The starting design is a 121-residue nanobody modelled against an ArnR1-like winged helix-turn-helix domain-containing protein from Chloroflexota.

Target: MRLRDAHKALLIALQAGSRLQVHRDLDGAKIYQLHALGDATSQELPAAMVMYLERHGLIESNLKFPAATFLLTDKGVQLAAQLSGSSRTPMGPRNFSE

Starting nanobody: QVQLQESGGGLVQPGGSLRLSCAASGRTFSSYAMSWFRQAPGKEREFVATALGSDGRTFYADSVQGRFTVSRDNAKNTVYLQMNSLKPEDTAVYYCAITKVTANLKLTSYWGQGTQVTVSS

Modelled complex:
Amino acid sequence: MRLRDAHKALLIALQAGSRLQVHRDLDGAKIYQLHALGDATSQELPAAMVMYLERHGLIESNLKFPAATFLLTDKGVQLAAQLSGSSRTPMGPRNFSE
Amino acid sequence: QVQLQESGGGLVQPGGSLRLSCAASGRTFSSYAMSWFRQAPGKEREFVATALGSDGRTFYADSVQGRFTVSRDNAKNTVYLQMNSLKPEDTAVYYCAITKVTANLKLTSYWGQGTQVTVSS
């Protein structure tokens, strides 16, 4: 399994409380939206990114109607924790992006 | 501006207990996940525990599962880490952290200054 930076960021975002939802458009195609915690806006994520993480058992759908939410699995939580801990982080309060 | 202040560290004997606190200021964080990390000398920082604000779920590293409990008091904007059955391996500086995600999956992290926990006979 190879993870790109965007996969790692999504796992960390879900651990940090962001919510990943799936909706269907009028043609039945799935649309994946990430809602950042404390942010009124969302960002659409590529289906391939979400499906890759699901296929590797890192996230799973809660299967709710009319829109499902993806949750970290136990494997996903452990990997997100390792990724969060490995980033270089300055001491004290500041913004950090990786 | 966000500020996180850890407290409650100290020296304790193996098998003992400590309760760490992390008070957040500058804004309310009731909806944000609040996490604990630790770093021992010469080692990389490692995840310890997190408490989600939105639904009350908690997550723990395998090394502390069953011994540590994270909780939060949203009225005081504070997260706690109850540490029981402490071992010398738990010796580290413990940090409180909040991570936000922004556009294009960019992450912003806020960290406290840390509190020392020493487990020694």

Residues are numbered sequentially along each chain, not by an antibody scheme. Every structure and outcome here comes from computer prediction, and none from an assay.

The binder's CDR3 lies along a target helix spanning Ala6 to Ala16, touching it with Thr99, Val101, Leu105 and Leu107, while the backbone of binder residues 102, 104 and 105 hydrogen bonds to target Gln43. CDR1 meets target Leu37 and Gly38, CDR2 reaches target Val77, and the framework covers target residues from Gln78 to Met91. Each trial edits the best design so far, called the parent.

## Trial 1

What happens when CDR3 takes T99A + N104M + Y110I?

Result: Predicted affinity falls. In the parent, Thr99 rests against target Ala16, Asn104 bonds to target Gln43, and Tyr110 grazes target Arg94 and Asn95. The variant has no reliable pose, and no single edit can be blamed.

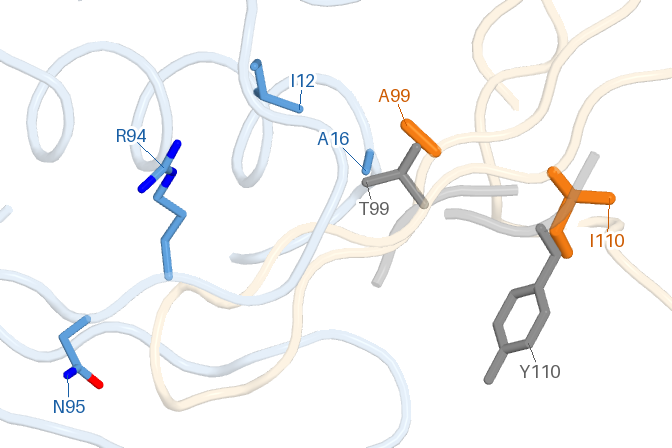
Y110I and T99A near target Ile12, Ala16, Arg94 and Asn95, with old side chains gray, new ones orange and target residues blue. These views use one predicted model apiece and draw its polar contacts as dashes; the discussion ignores those that don't recur across predictions.

## Trial 2

How does a positive charge in CDR3, L105K, fare?

Result: It is predicted to weaken binding. Leu105 sits among target Ala6, Leu10, Leu45 and Met49, and with lysine the placement becomes uncertain. This greasy patch probably cannot compensate for stripping water from a charge.

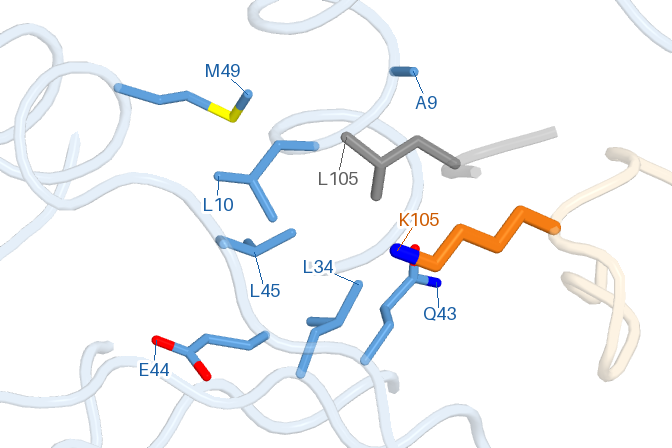
L105K laid onto the parent's pose, near target Leu10, Leu45 and Met49.

## Trial 3

What does N104S, a smaller polar residue in CDR3, do?

Result: Predicted affinity falls, and no dependable pose emerges. Asn104 bonds to target Gln43 through its backbone, which serine shares, so the contacts do not explain this. The asparagine may help shape the loop.

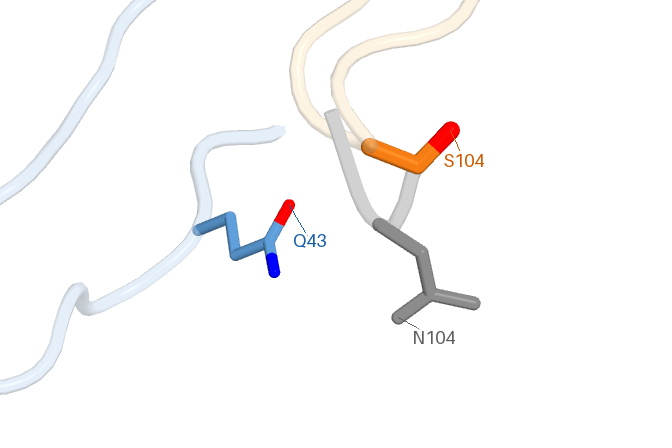
N104S beside target Gln43.

## Trial 4

What about S31R + N104G + L105G, in CDR1 and CDR3?

Result: The combination is predicted to weaken binding. Ser31 only brushes target Leu37, whereas Asn104 and Leu105 both bond to target Gln43. Adjacent glycines remove the leucine's hydrophobic bulk and may loosen the loop, though the pose is too uncertain to tell. The starting design remains the parent.

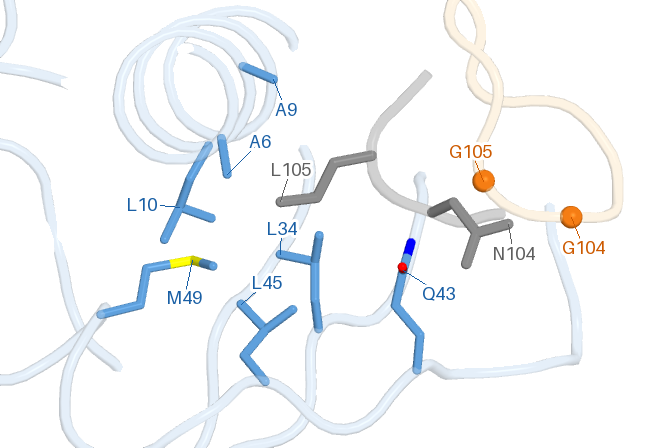
L105G and N104G laid onto the parent's pose, near target Leu10, Gln43 and Leu45.

## Trial 5

How do F59Y + A103G, in CDR2 and CDR3, change things?

Result: Predicted affinity rises, and both edits carry forward. Where Phe59 touched target Val77, Tyr59 also reaches target Gln15 and Leu72, and binder Tyr60 gains a backbone hydrogen bond to target Gln78. Position 103 skims target Gln43 either way. The contacts point toward the tyrosine, but this trial cannot separate the two.

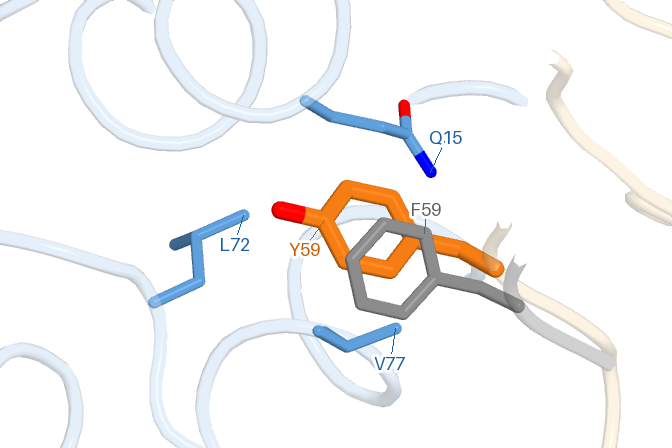
F59Y among target Gln15, Leu72 and Val77.

## Trial 6

What follows from V101L, a longer hydrophobic side chain in CDR3?

Result: Predicted affinity falls sharply. Val101 nestles against target Ala13, while the leucine variant cannot be placed with confidence. The space probably suits a compact side chain.

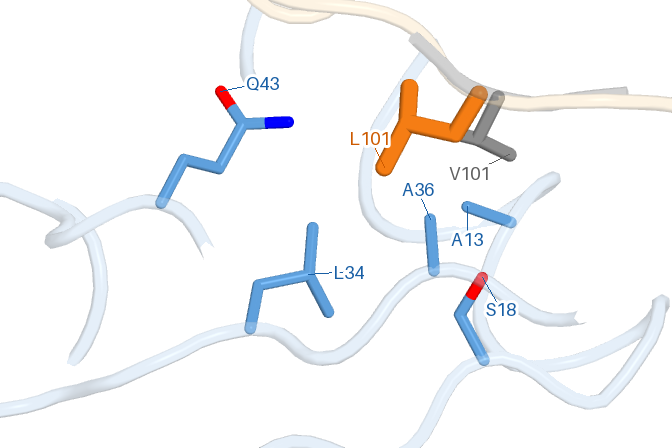
V101L near target Ala13, Leu34 and Ala36.

## Trial 7

What if T99V swaps a CDR3 hydroxyl for a methyl?

Result: This is predicted to weaken binding greatly. Thr99 lies against target Ala16, and valine yields no trustworthy pose. Since the two are nearly the same shape, the hydroxyl likely matters, although the parent's contacts do not show why.

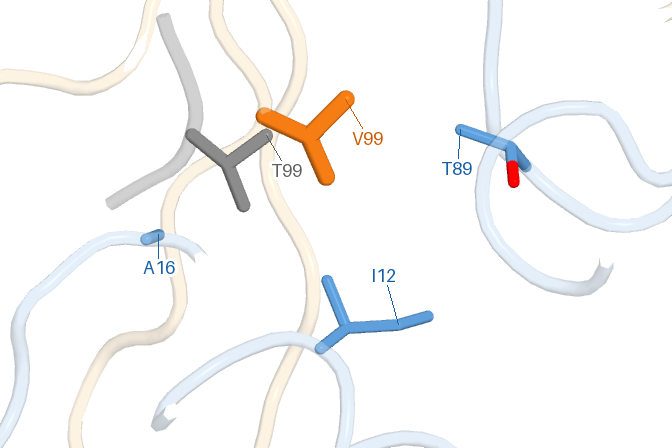
T99V near target Ile12, Ala16 and Thr89.

## Trial 8

Where do S31N + T102V, in CDR1 and CDR3, lead?

Result: Predicted affinity falls steeply, leaving the pose unresolved. Ser31 lightly touches target Leu37 and Gly38, and Thr102 makes a backbone bond to target Gln43. Losing the threonine's hydroxyl might disturb the loop, but neither edit is tested alone.

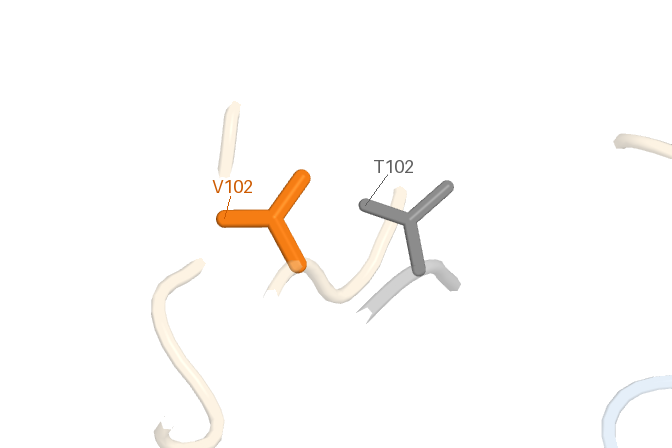
T102V, with no target residue close enough to be drawn.

## Trial 9

How does the interface respond to S31T + L105F + Y110N?

Result: The set is predicted to weaken binding, and the pose shifts. Phe105 leaves the leucine's patch around target Leu10 for a surface including target Leu34, Ala36 and Gln43, losing its backbone bond. Asn110 gives up the tyrosine's contact with target Phe96, Thr31 stays marginal, and binder Tyr59 loses target Gln15 and Leu72. The new ring may not fit the original site, so far best filled by leucine.

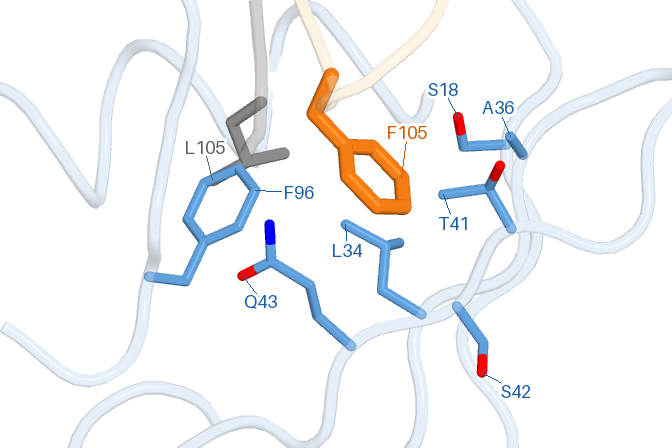
L105F near target Leu34, Ala36, Gln43 and Phe96, with the parent laid onto the new pose.

## Trial 10

What do two negative charges in CDR3, T108D + S109D, bring?

Result: Predicted affinity rises, making this the new parent. Thr108 had no lasting contact, and Ser109 only grazed target Phe96. Now Asp108 forms a salt bridge with target Arg94, while Asp109 forms one with target Arg88 and hydrogen bonds to target Thr89 and Arg94. Charge pairing with this arginine-bearing loop plausibly outweighs the contacts lost at target Ala9 and Ala16.

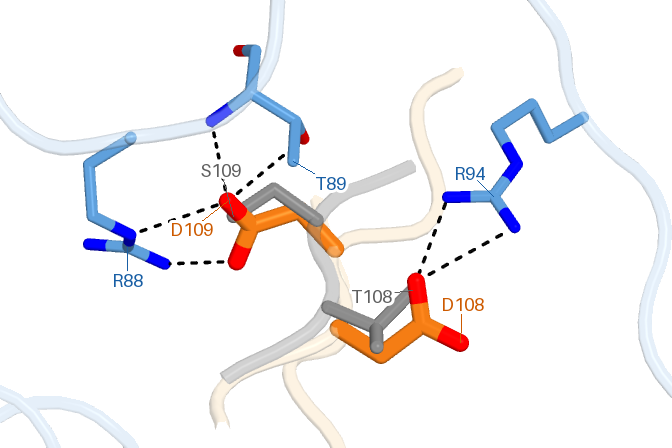
S109D and T108D with target Arg88, Thr89 and Arg94.

## Trial 11

What comes of an aromatic ring in CDR2, S54Y?

Result: It is predicted to strengthen binding and is kept. Ser54 made no consistent contact, but Tyr54 lies against target Arg19, Thr69 and Leu71, probably covering strand surface that serine cannot reach. Binder Tyr59 also gains a hydrogen bond to the backbone of target Leu72.

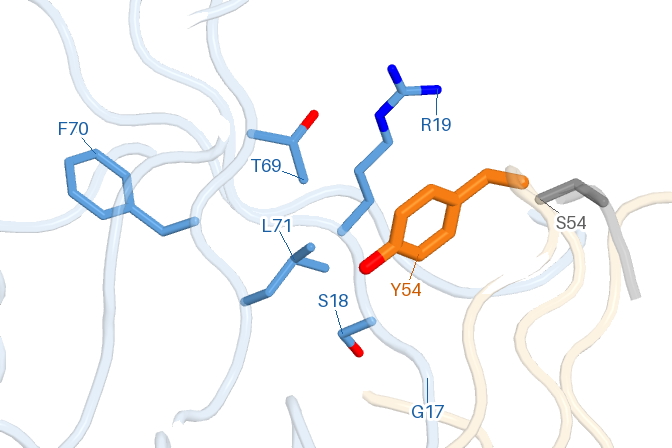
S54Y beside target Arg19, Thr69 and Leu71.

## Trial 12

How do T50L + N104Y + L105M, in CDR2 and CDR3, perform?

Result: Predicted affinity falls a long way. Leu50 still touches target Gln15 but lacks the threonine's hydrogen bond to its backbone. Tyr104 trades the backbone bond to target Gln43 for side-chain contact with it and target Leu45. Met105 stays near target Leu10 but leaves Ala9. The added contacts seem not to replace what is lost, though the blame cannot be divided.

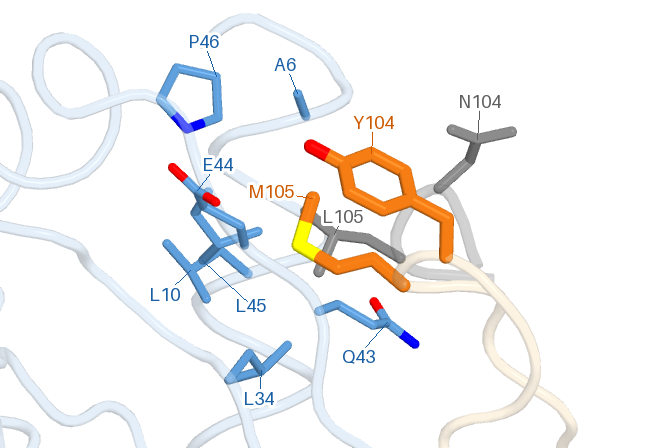
L105M and N104Y near target Leu10, Gln43 and Leu45.

## Trial 13

What is the effect of three modest swaps, Y59F + T99V + V101I?

Result: Together they are predicted to weaken binding severely, with no credible pose. The edits remove hydroxyls at 59 and 99, positions that hydrogen bond to target Leu72 and Arg88, and add bulk beside target Ala13. T99V was very costly alone and could account for much of this.

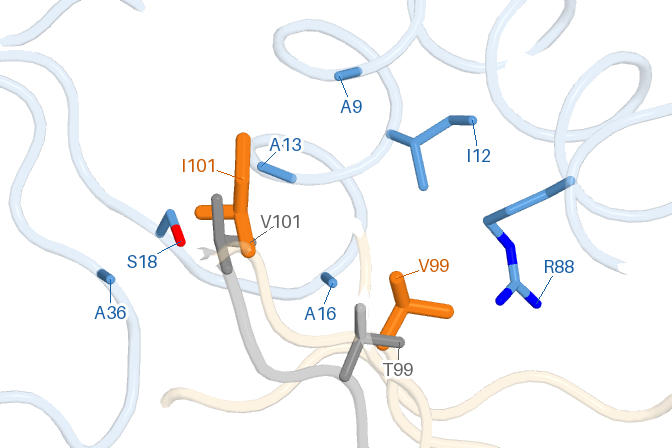
V101I and T99V near target Ala13, Ala16 and Arg88.

## Trial 14

What happens with S31N + T50V + R57I, across CDR1 and CDR2?

Result: Predicted affinity rises, and all three join the parent. Asn31 remains peripheral, Val50 gives up the hydrogen bond to target Gln15, and Ile57 takes over the arginine's contact with target Leu71. Binder Asp55 gains a salt bridge to target Arg19. Removing a positive charge near that arginine may help, though no edit is isolated. Asn31's acceptance here casts suspicion on T102V in trial 8.

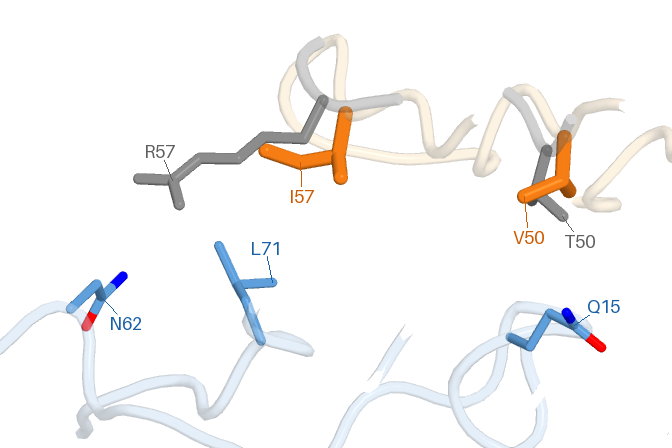
R57I and T50V near target Gln15, Asn62 and Leu71.

## Trial 15

How do Y54H + D108P, in CDR2 and CDR3, fare?

Result: Predicted affinity falls heavily, and the placement is unreliable. Histidine offers less surface than the tyrosine resting on target Arg19, Leu37 and Leu71. Proline removes the salt bridge to target Arg94 and constrains the backbone. Either could contribute.

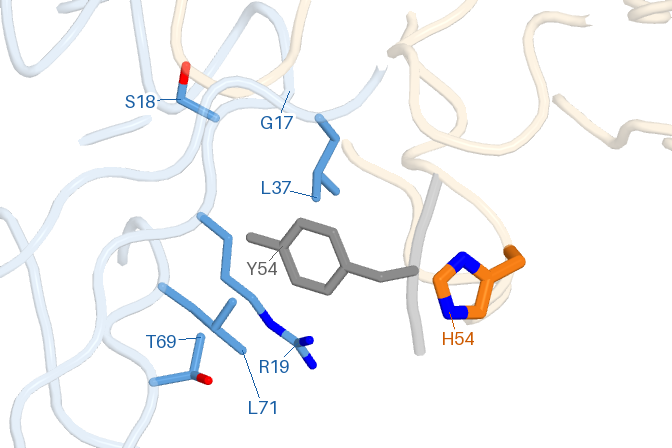
Y54H laid onto the parent's pose, near target Arg19, Leu37 and Leu71.

## Trial 16

What does Y59F do by itself in CDR2?

Result: The edit is predicted to weaken binding. Phe59 keeps the ring's contacts with target Gln15, Leu72 and Val77 but loses the hydrogen bond to the Leu72 backbone. This points to the hydroxyl as useful in its own right.

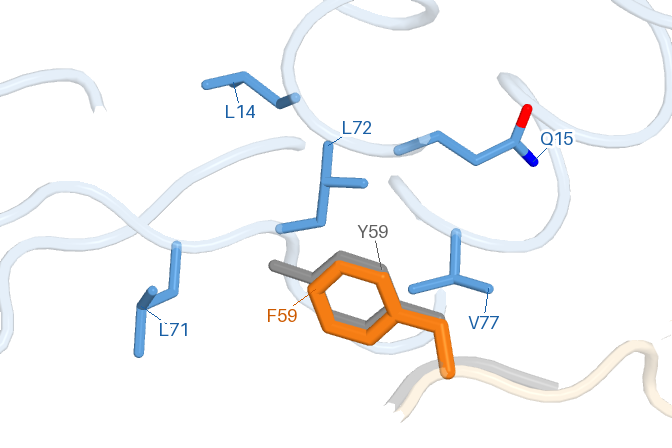
Y59F among target Gln15, Leu72 and Val77.

## Trial 17

What if I98A shortens a side chain at the base of CDR3?

Result: Predicted affinity falls markedly. Binder Ile98 presses against target Phe96, whereas alanine makes no stable contact. Binder Val2 also loses that ring, and binder Arg45 loses target Thr89 and Met91. The isoleucine appears to help seat the target's whole tail.

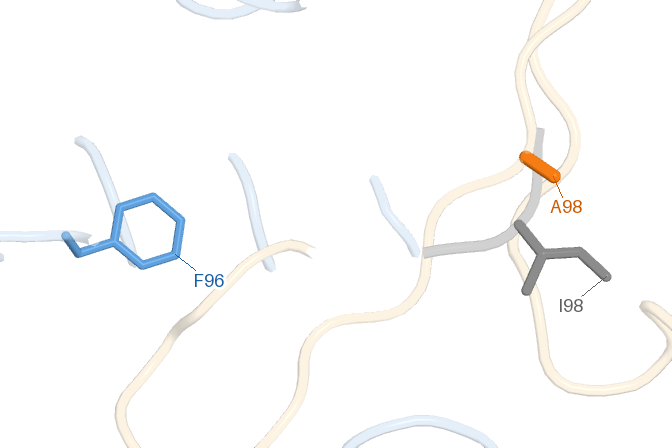
I98A beside target Phe96.

## Trial 18

What results from I57V + D108P, in CDR2 and CDR3?

Result: The pair is predicted to weaken binding substantially, and no pose is convincing. Valine trims the side chain touching target Leu71, and proline cannot pair with target Arg94. Both variants carrying Pro108 fare badly, making it the likelier cause, though it is never tried alone.

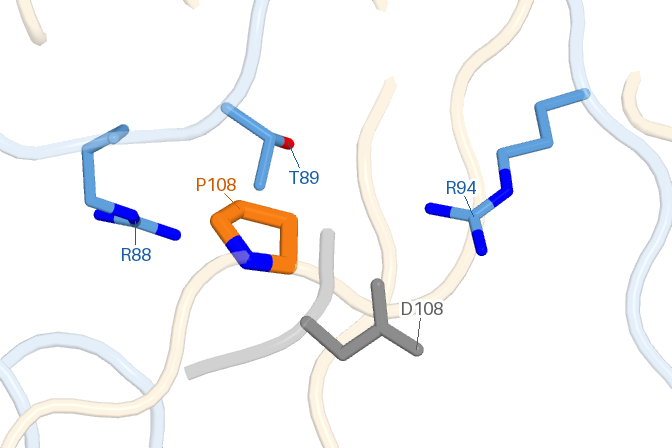
D108P laid onto the parent's pose, near target Arg88, Thr89 and Arg94.

## What the target wants

The best design comes from trial 14 and carries S31N + T50V + S54Y + R57I + F59Y + A103G + T108D + S109D. It has a confidently modelled interface and far higher predicted affinity than the start.

Final nanobody: QVQLQESGGGLVQPGGSLRLSCAASGRTFSNYAMSWFRQAPGKEREFVAVALGYDGITYYADSVQGRFTVSRDNAKNTVYLQMNSLKPEDTAVYYCAITKVTGNLKLDDYWGQGTQVTVSS

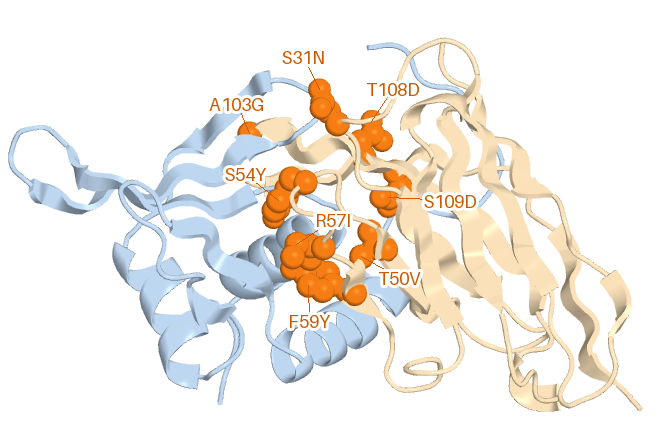
The final complex, with the target pale blue, the binder pale orange and side chains that differ from the start as orange spheres.

Along the target's first helix and Gln43, the predictions favor the original CDR3 residues: hydroxyl-bearing Thr99, compact Val101, Asn104, hydrophobic Leu105 and probably Thr102. For the target's tail, they favor binder Ile98 against Phe96 and the acidic pair Asp108 and Asp109 facing Arg94 and Arg88. In CDR2, they favor Tyr54 over target Arg19 and Leu71, and Tyr59 bonding to target Leu72, with hydrophobic Ile57 a less certain contributor.

The changes to avoid, by these predictions, are removing the hydroxyl at binder position 59 or 99, shrinking 98, enlarging 101, replacing Asn104, putting a positive charge at 105 and, probably, placing proline at 108.